Q: The target is a pentapeptide repeat-containing protein from Planktothrix sp., and the binder is a 75-residue minibinder.

Target sequence: MLTLIRTNLVEAKLEGADLLGANLQKANLRGANLKGADLSSANLIEADLSGADLRDTKFHSTTLRKANLKGADLSWSDLYQAFLEEAQFNNANLLNANLNNAKLEGTNFCGAIMPDGQKGKC

Starting binder sequence: DRIDELISRIKDPEKRRQFEEARDELREKSRRVSRRRARGYYAILLAILDMYVEKPPTDEDYEEAFESLLESLRQ

Predicted structure:
Amino acid sequence: MLTLIRTNLVEAKLEGADLLGANLQKANLRGANLKGADLSSANLIEADLSGADLRDTKFHSTTLRKANLKGADLSWSDLYQAFLEEAQFNNANLLNANLNNAKLEGTNFCGAIMPDGQKGKC
Amino acid sequence: DRIDELISRIKDPEKRRQFEEARDELREKSRRVSRRRARGYYAILLAILDMYVEKPPTDEDYEEAFESLLESLRQ
Repeated sequence: MLTLIRTNLVEAKLEGADLLGANLQKANLRGANLKGADLSSANLIEADLSGADLRDTKFHSTTLRKANLKGADLSWSDLYQAFLEEAQFNNANLLNANLNNAKLEGTNFCGAIMPDGQKGKC
Repeated sequence: DRIDELISRIKDPEKRRQFEEARDELREKSRRVSRRRARGYYAILLAILDMYVEKPPTDEDYEEAFESLLESLRQ
């Protein structure tokens, strides 16, 4: 298993990266380019993904509890069955993202562009 | 090879040696794991190396990422 707990990956160029099942708990991915990456089944608990490019990223069954996704671009991402409890999507772009069966208790969507294009409530 | 290209741009000989060791560990690891897993290690080494060459972080930030990758490669 690829283990990157608390790892500094600020602005890392990870486009298309295969990170299936990686342990990225508390990793710093601020501003990283993860467009098209596969983060399915990854552990991103408390990771910082603020401002990241997450377009077309796969998050199938990914754990994002308490993750910081403020200002991230998640358009066209697949969050099917993701665990998003208490994650912060303030001002994130979720246009056309798939949130089916995601766990959303306490998730913050204030100012986000929701999958249907409407603004998330504050 | 992009990894070799970036390593050749490192001026500090100690850091160049460290990245050469990580590259060699990656190549050895690649023989023991699936292609999918090897691509993951490759992506992370490339990202760390690119950060070091293009936008050098503080020594502490870089060393944590590098040490984490080495530990994963040696398992």

Every structure and every outcome discussed here is a computer prediction, not a laboratory measurement.

The first variant carries four changes: R16K in helix 2, I44M in helix 3, P56K in the loop before helix 4, and S68Q in helix 4. How does it compare with the starting design?

A: It is predicted to bind far more tightly, so all four changes are carried into the baseline. In the starting design, I44 packs against the target's L4 and L19, while S68 hydrogen-bonds to the target's T7. In the variant, M44 covers the target's L2, L4, L9 and L14. Q68 packs on L4 and I5 and hydrogen-bonds to the backbone of I5. Positions 16 and 56 have no steady target contact before or after. The longer side chains at 44 and 68 probably suit this greasy surface, but the four changes came together, so none can claim the gain alone.

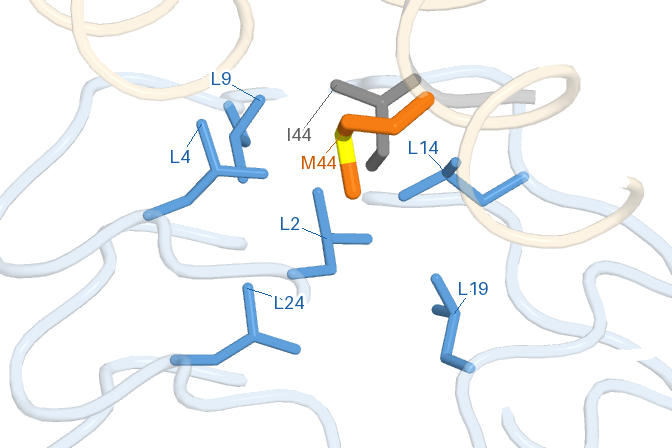
Close-up of I44M, with the old side chain gray, the new one orange and target residues including L2, L4, L9 and L14 blue. Only one of the repeated predictions is pictured each time, with dashes for its possible hydrogen bonds; a bond that most other predictions lack is treated as absent in the text.

Q: Next to K56 in the same loop is P57, which has no steady contact with the target. What does P57I do?

A: The modelled interaction gets stronger, and I57 stays. The new side chain makes only light contact with the target's N8 and V10. Isoleucine's nonpolar bulk beside V10 may account for the gain. The neighbouring K56 now lies close to the target's K13, a pairing of like charges that would not be expected to help.

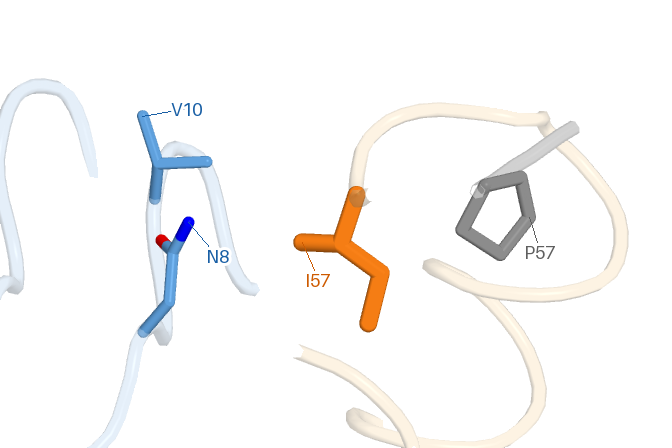
Close-up of P57I beside the target's N8 and V10, with the old binder laid onto the new pose.

Q: E64, in helix 4, lightly touches the target's I5 and T7. What happens with E64D, which keeps the charge but shortens the side chain?

A: The prediction hardly moves, so the baseline keeps E64. D64 still makes only light contact, now with the target's I5, R6 and T7. Nearby, Q68 picks up a hydrogen bond to the target's T7, yet this brings no clear benefit. Since both residues are acidic and sit at the edge of the contact, a near-tie is unsurprising.

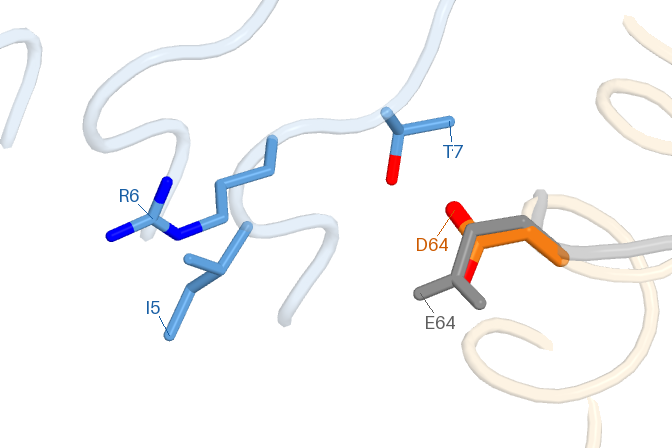
Close-up of E64D near the target's I5, R6 and T7.

Q: Q68 packs on the target's L4, I5 and T7 and hydrogen-bonds to the backbone of I5. How does Q68F fare, with an aromatic ring in place of the amide?

A: Binding is predicted to be impaired severely, and Q68 is kept. The model does not settle on a reliable placement for this variant, so its new contacts cannot be read. Phenylalanine's side chain cannot hydrogen-bond to the I5 backbone as glutamine's does, and losing that bond is a likely part of the problem. This was the only change, so the drop belongs to position 68.

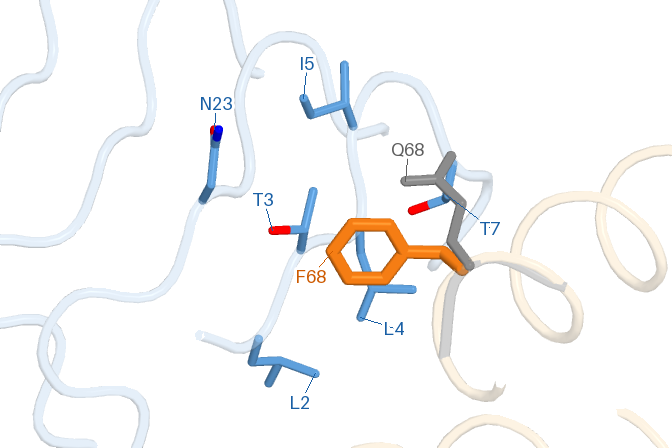
Close-up of Q68F near target residues including L4, I5 and T7, with the variant laid onto the earlier design's pose.

Q: The following variant combines K15V in helix 2, R37Y in helix 3, and E64D and L73I in helix 4. Does it beat the baseline?

A: Yes, it comes out ahead in the prediction, and all four changes are carried forward. The contacts explain little of this. Positions 15 and 73 have no steady target contact in either design, and Y37 gives up the light touches that R37 made on the target's M1 and L20. D64 grazes R6 and T7, while Q68 again gains a hydrogen bond to T7. E64D made almost no difference by itself earlier, so the gain may depend on the other changes or on the combination.

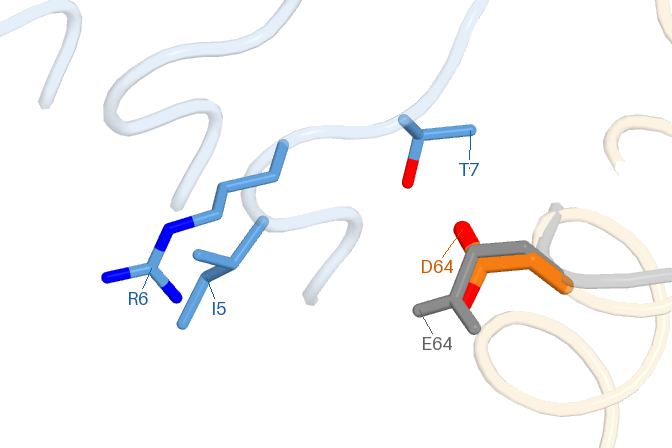
Close-up of E64D near the target's I5, R6 and T7.

Q: From this new baseline, one variant makes Y37I, M44I and D50E in helix 3 and Q68D in helix 4. What is the result?

A: The modelled interface deteriorates, and the baseline stands. I44 still packs on the target's L2, L4 and L14, trading L9 for L19. D50's salt bridge with the target's K13 disappears, although the binder's E54 forms one instead. D68 keeps the hydrogen bond to T7 but loses the packing on L4 and I5 and the bond to the I5 backbone. Y41 and A43 also lose contacts, with L2 and A17 respectively. A short, charged aspartate is probably a poor substitute for glutamine beside L4 and I5, though the variant does not separate that from the other changes.

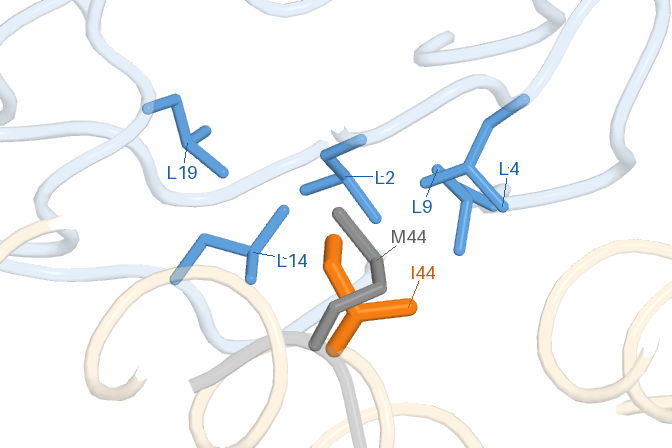
Close-up of M44I near the target's L2, L4, L9, L14 and L19.

Q: Y52 is in helix 3 but has no steady contact with the target. What does Y52S do?

A: It is predicted to bind more weakly, so Y52 remains. S52 does not touch the target either, and I57 even gains packing on the target's N8. The contacts therefore do not explain the loss. A large aromatic residue has become a small polar one, which might matter within the binder itself, but that is only a possibility.

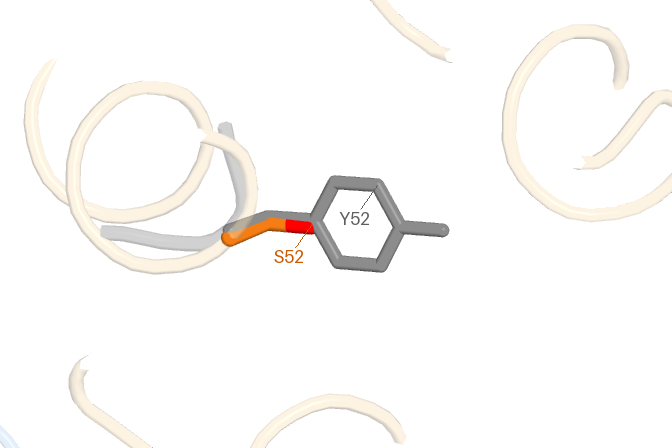
Close-up of Y52S, where no target residue is close enough to be drawn.

Q: Another variant joins S30A in helix 2, Y41I and M44I in helix 3, and E63L in helix 4. Where does it land?

A: It falls behind the baseline in the prediction, and none of the four is kept. Y41 packs on the target's L2 and hydrogen-bonds to the backbone of M1 and L2; I41 only brushes L2. I44 packs on L4, L14 and L19, without the L2 and L9 contacts of M44. Y37 and Q75 pick up new contacts around M1 and L2, apparently without making up the difference. Isoleucine's side chain cannot hydrogen-bond, a plausible cost at position 41. Positions 30 and 63 have no steady target contact.

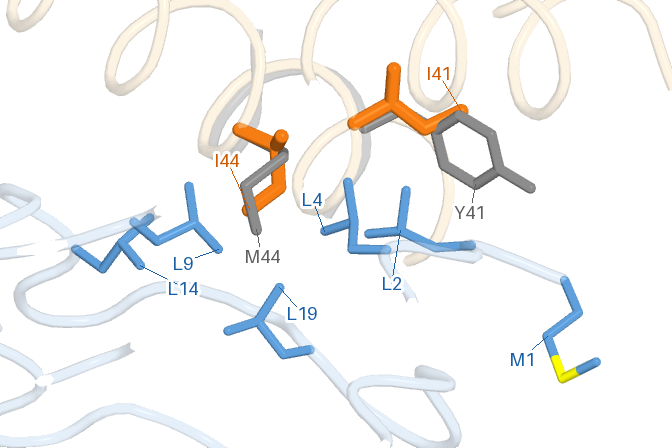
Close-up of M44I and Y41I near target residues including M1, L2, L4 and L14.

Q: E67 is next to Q68 in helix 4, yet has no steady target contact. What happens when its charge is reversed with E67R?

A: Predicted binding stays about level, and the baseline keeps E67. R67 makes no steady target contact either. With no partner on the target before or after, even a reversal of charge appears to matter little here.

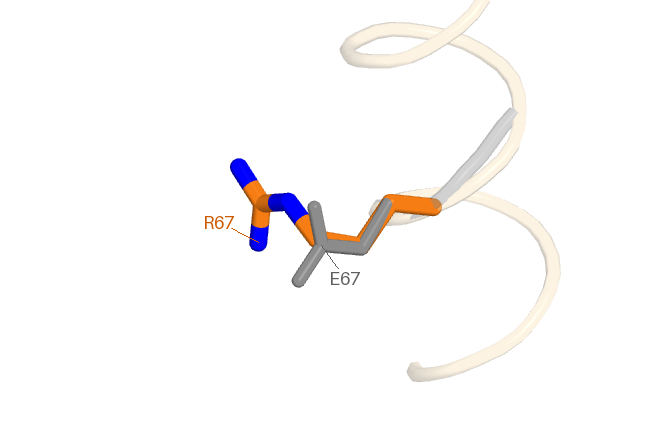
Close-up of E67R, where no target residue is close enough to be drawn.

Q: Now M51S in helix 3 is combined with D64E, F66V and Q68A in helix 4. How does that variant do?

A: The modelled interaction gets weaker, so the baseline is unchanged. M51 packs on the target's L9 and A12, whereas S51 only skims V10 and A12. A68 loses the packing on L4 and I5 and both of glutamine's hydrogen bonds, leaving light touches on T3, L4 and T7. E64 has no steady contact, and position 66 has none in either design. The smaller side chains at 51 and 68 probably leave the target's nonpolar surface less well covered, but the separate effects cannot be told apart.

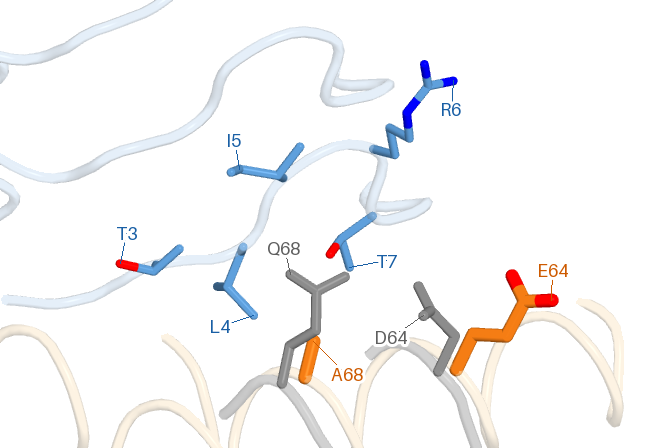
Close-up of Q68A and D64E near the target's T3, L4, I5, R6 and T7.

Q: The next four changes are G40A, A43G and D50L in helix 3, with I57R in the loop. What do they do together?

A: This variant is predicted to bind far more weakly, and all four are dropped. G40's backbone hydrogen bond with the target's D18 is lost, as is A43's packing on A17. L50 still packs on K13 but cannot form D50's salt bridge, though E54 forms one with K13. R57 actually gains contact, packing on V10 and hydrogen-bonding to N8. Replacing the acid at 50 with a neutral side chain is one likely cost among several, and the added contacts at 57 do not rescue the whole.

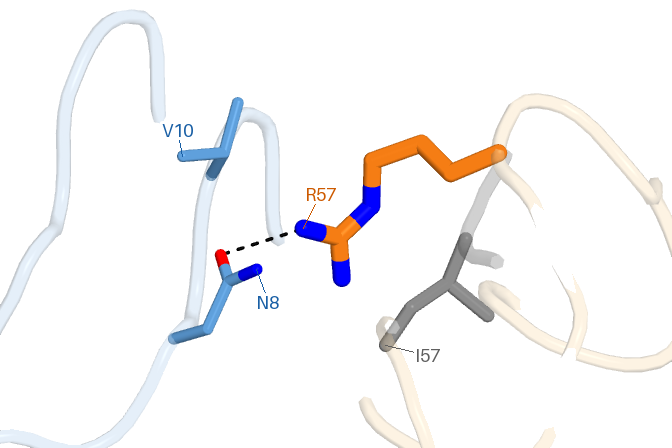
Close-up of I57R near the target's N8 and V10, with the old binder laid onto the new pose.

Q: What about R36K, A47N and D50A in helix 3, together with S72T in helix 4?

A: Binding is predicted to suffer badly, and the baseline holds. No dependable pose emerges, so only the old contacts can be described. R36 packs on the target's D18 and L20 and forms salt bridges with D18 and D38; A47 packs on L14; D50 pairs with K13; S72 packs on L2 and hydrogen-bonds to the backbone of T3. Alanine at 50 removes the charge that pairs with K13, a probable contributor, but the changes cannot be ranked against one another.

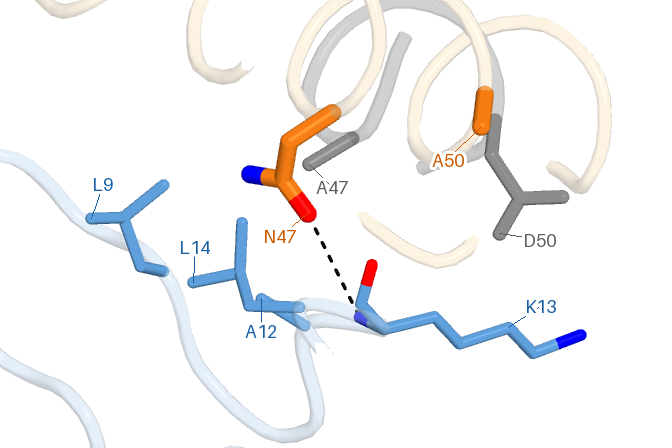
Close-up of A47N and D50A near the target's L9, A12, K13 and L14.

Q: D61, at the target-facing side of helix 4, packs on the target's N8 and hydrogen-bonds to it. What does D61S change?

A: It is predicted to impair binding, and D61 stays. S61 still packs on N8 but no longer hydrogen-bonds to it. Elsewhere, the binder's R36 loses its salt bridges with the target's D18 and D38. The lost polar contacts fit the weaker prediction, although the model does not show why a change at 61 should affect R36.

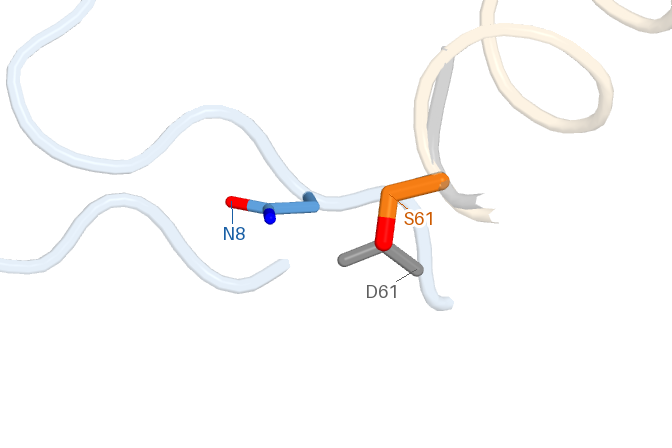
Close-up of D61S near the target's N8.

Q: How does the baseline compare with a variant carrying A43K and M44V in helix 3 and A65L and S72F in helix 4?

A: The variant comes out far behind in the prediction, and nothing is carried forward. Its placement is too uncertain for new contacts to be read. In the baseline, A43 packs on the target's A17, M44 covers L2, L4, L9 and L14, A65 lightly touches L4 and T7, and S72 contacts L2 and the T3 backbone. A charged lysine in place of alanine beside A17 is a likely misfit, but any of the four could contribute.

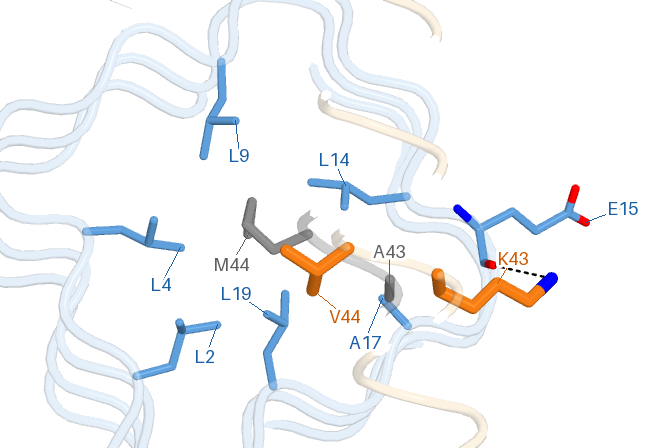
Close-up of M44V and A43K near target residues including L2, L4, L14 and A17.

Q: M44Y in helix 3 is next, combined with D64S, Q68H and S72L in helix 4. What is the outcome?

A: The modelled interface deteriorates sharply, so the baseline is retained. Again there is no trustworthy pose to compare. The changes replace M44, which covers four nonpolar target residues, and Q68, which both packs on L4 and I5 and hydrogen-bonds to T7 and the I5 backbone. They also replace S72, whose hydrogen bond to the T3 backbone leucine's side chain cannot make. That loss probably hurts, but its share is unknown.

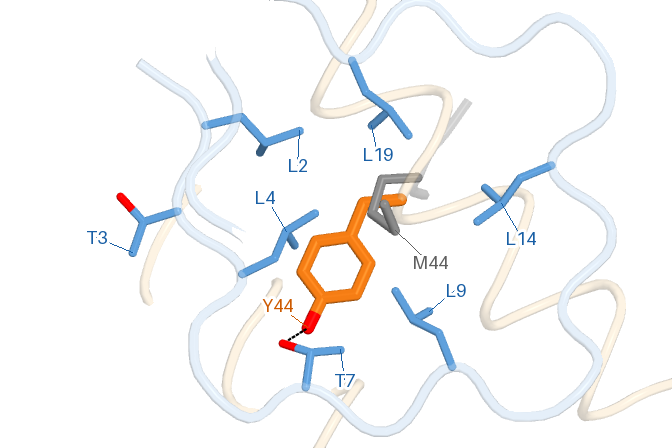
Close-up of M44Y near target residues including L2, L4, L9 and L14.

Q: And a variant with Y41R, A43I, I48A and D50V, all in helix 3?

A: It is predicted to bind much more weakly, and the baseline remains as it was. The model gives no firm placement. The changes remove Y41's contacts with the target's M1 and L2, A43's packing on A17, I48's light touches on L4 and L9, and D50's salt bridge with K13. Uncharged valine cannot replace that salt bridge, a likely part of the loss, but the variant does not isolate it.

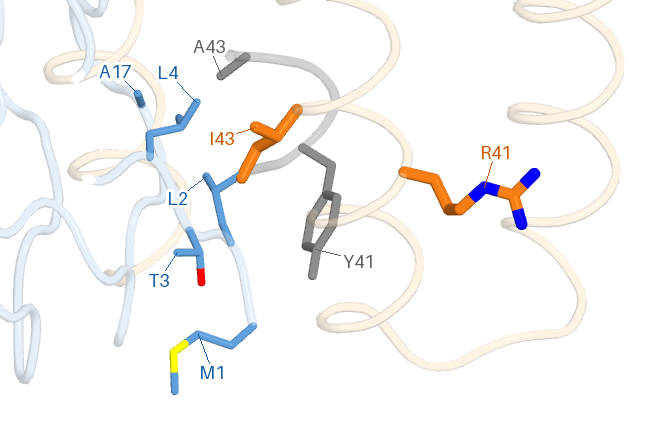
Close-up of Y41R and A43I near target residues including M1, L2 and A17, with the variant laid onto the earlier design's pose.

Q: Which design is the overall best, and what separates it from the start?

A: It is the baseline set by the variant with K15V, R37Y, E64D and L73I. It also holds R16K, I44M, P56K, P57I and S68Q, and is predicted to bind far more tightly than the starting design.

Final binder sequence: DRIDELISRIKDPEVKRQFEEARDELREKSRRVSRRYARGYYAMLLAILDMYVEKKITDEDYEDAFEQLLESIRQ

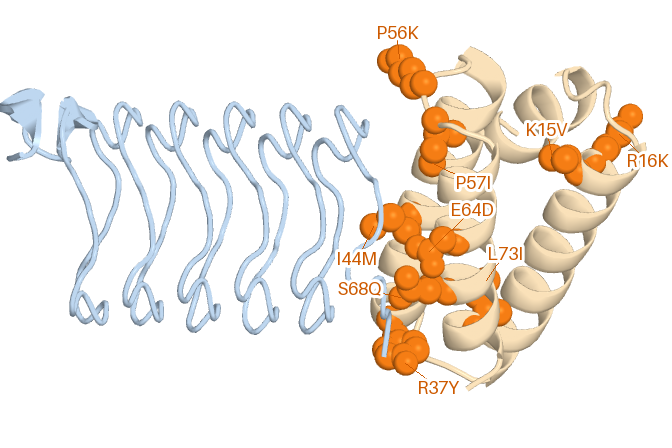
The whole final complex, with the target pale blue, the binder pale orange and the side chains that differ from the start as orange spheres.

Q: What, then, does this target want from a binder?

A: The predictions favor a helix 3 that lays nonpolar side chains over the target's leucines while placing charges at its edges. M44 is the centre of that contact; isoleucine, valine and tyrosine there all appear in losing variants, always with other changes. Small A43 and A47 sit against A17 and L14, and M51 covers L9 and A12. Y41 adds both packing and hydrogen bonds near M1 and L2.

Charge should complement the target: R36 and R39 face acidic D18, with R36 also reaching D38, while D50 faces K13. Every replacement tried at 50 is in a losing variant, including glutamate, but never alone. R39 is untested.

In helix 4, the predictions favor side chains that can hydrogen-bond as well as pack. Q68 has the clearest support, because phenylalanine alone is predicted to be severely harmful, and aspartate, alanine and histidine all sit in losing variants. D61 is also supported by a single change, to serine. S72 seems worth keeping, though its replacements were tested only in groups.

In the loop, a nonpolar I57 is favored over proline, while K56 near K13 is a doubtful feature that was never tested separately. Position 67 looks tolerant, and 64 accepts either acid with little change. Y52 is a caution: a residue can matter to the prediction without touching the target. The main things to avoid are losing the charge partners of D18 and K13, shrinking the side chains over the leucines, and giving up Q68's mix of packing and hydrogen bonding.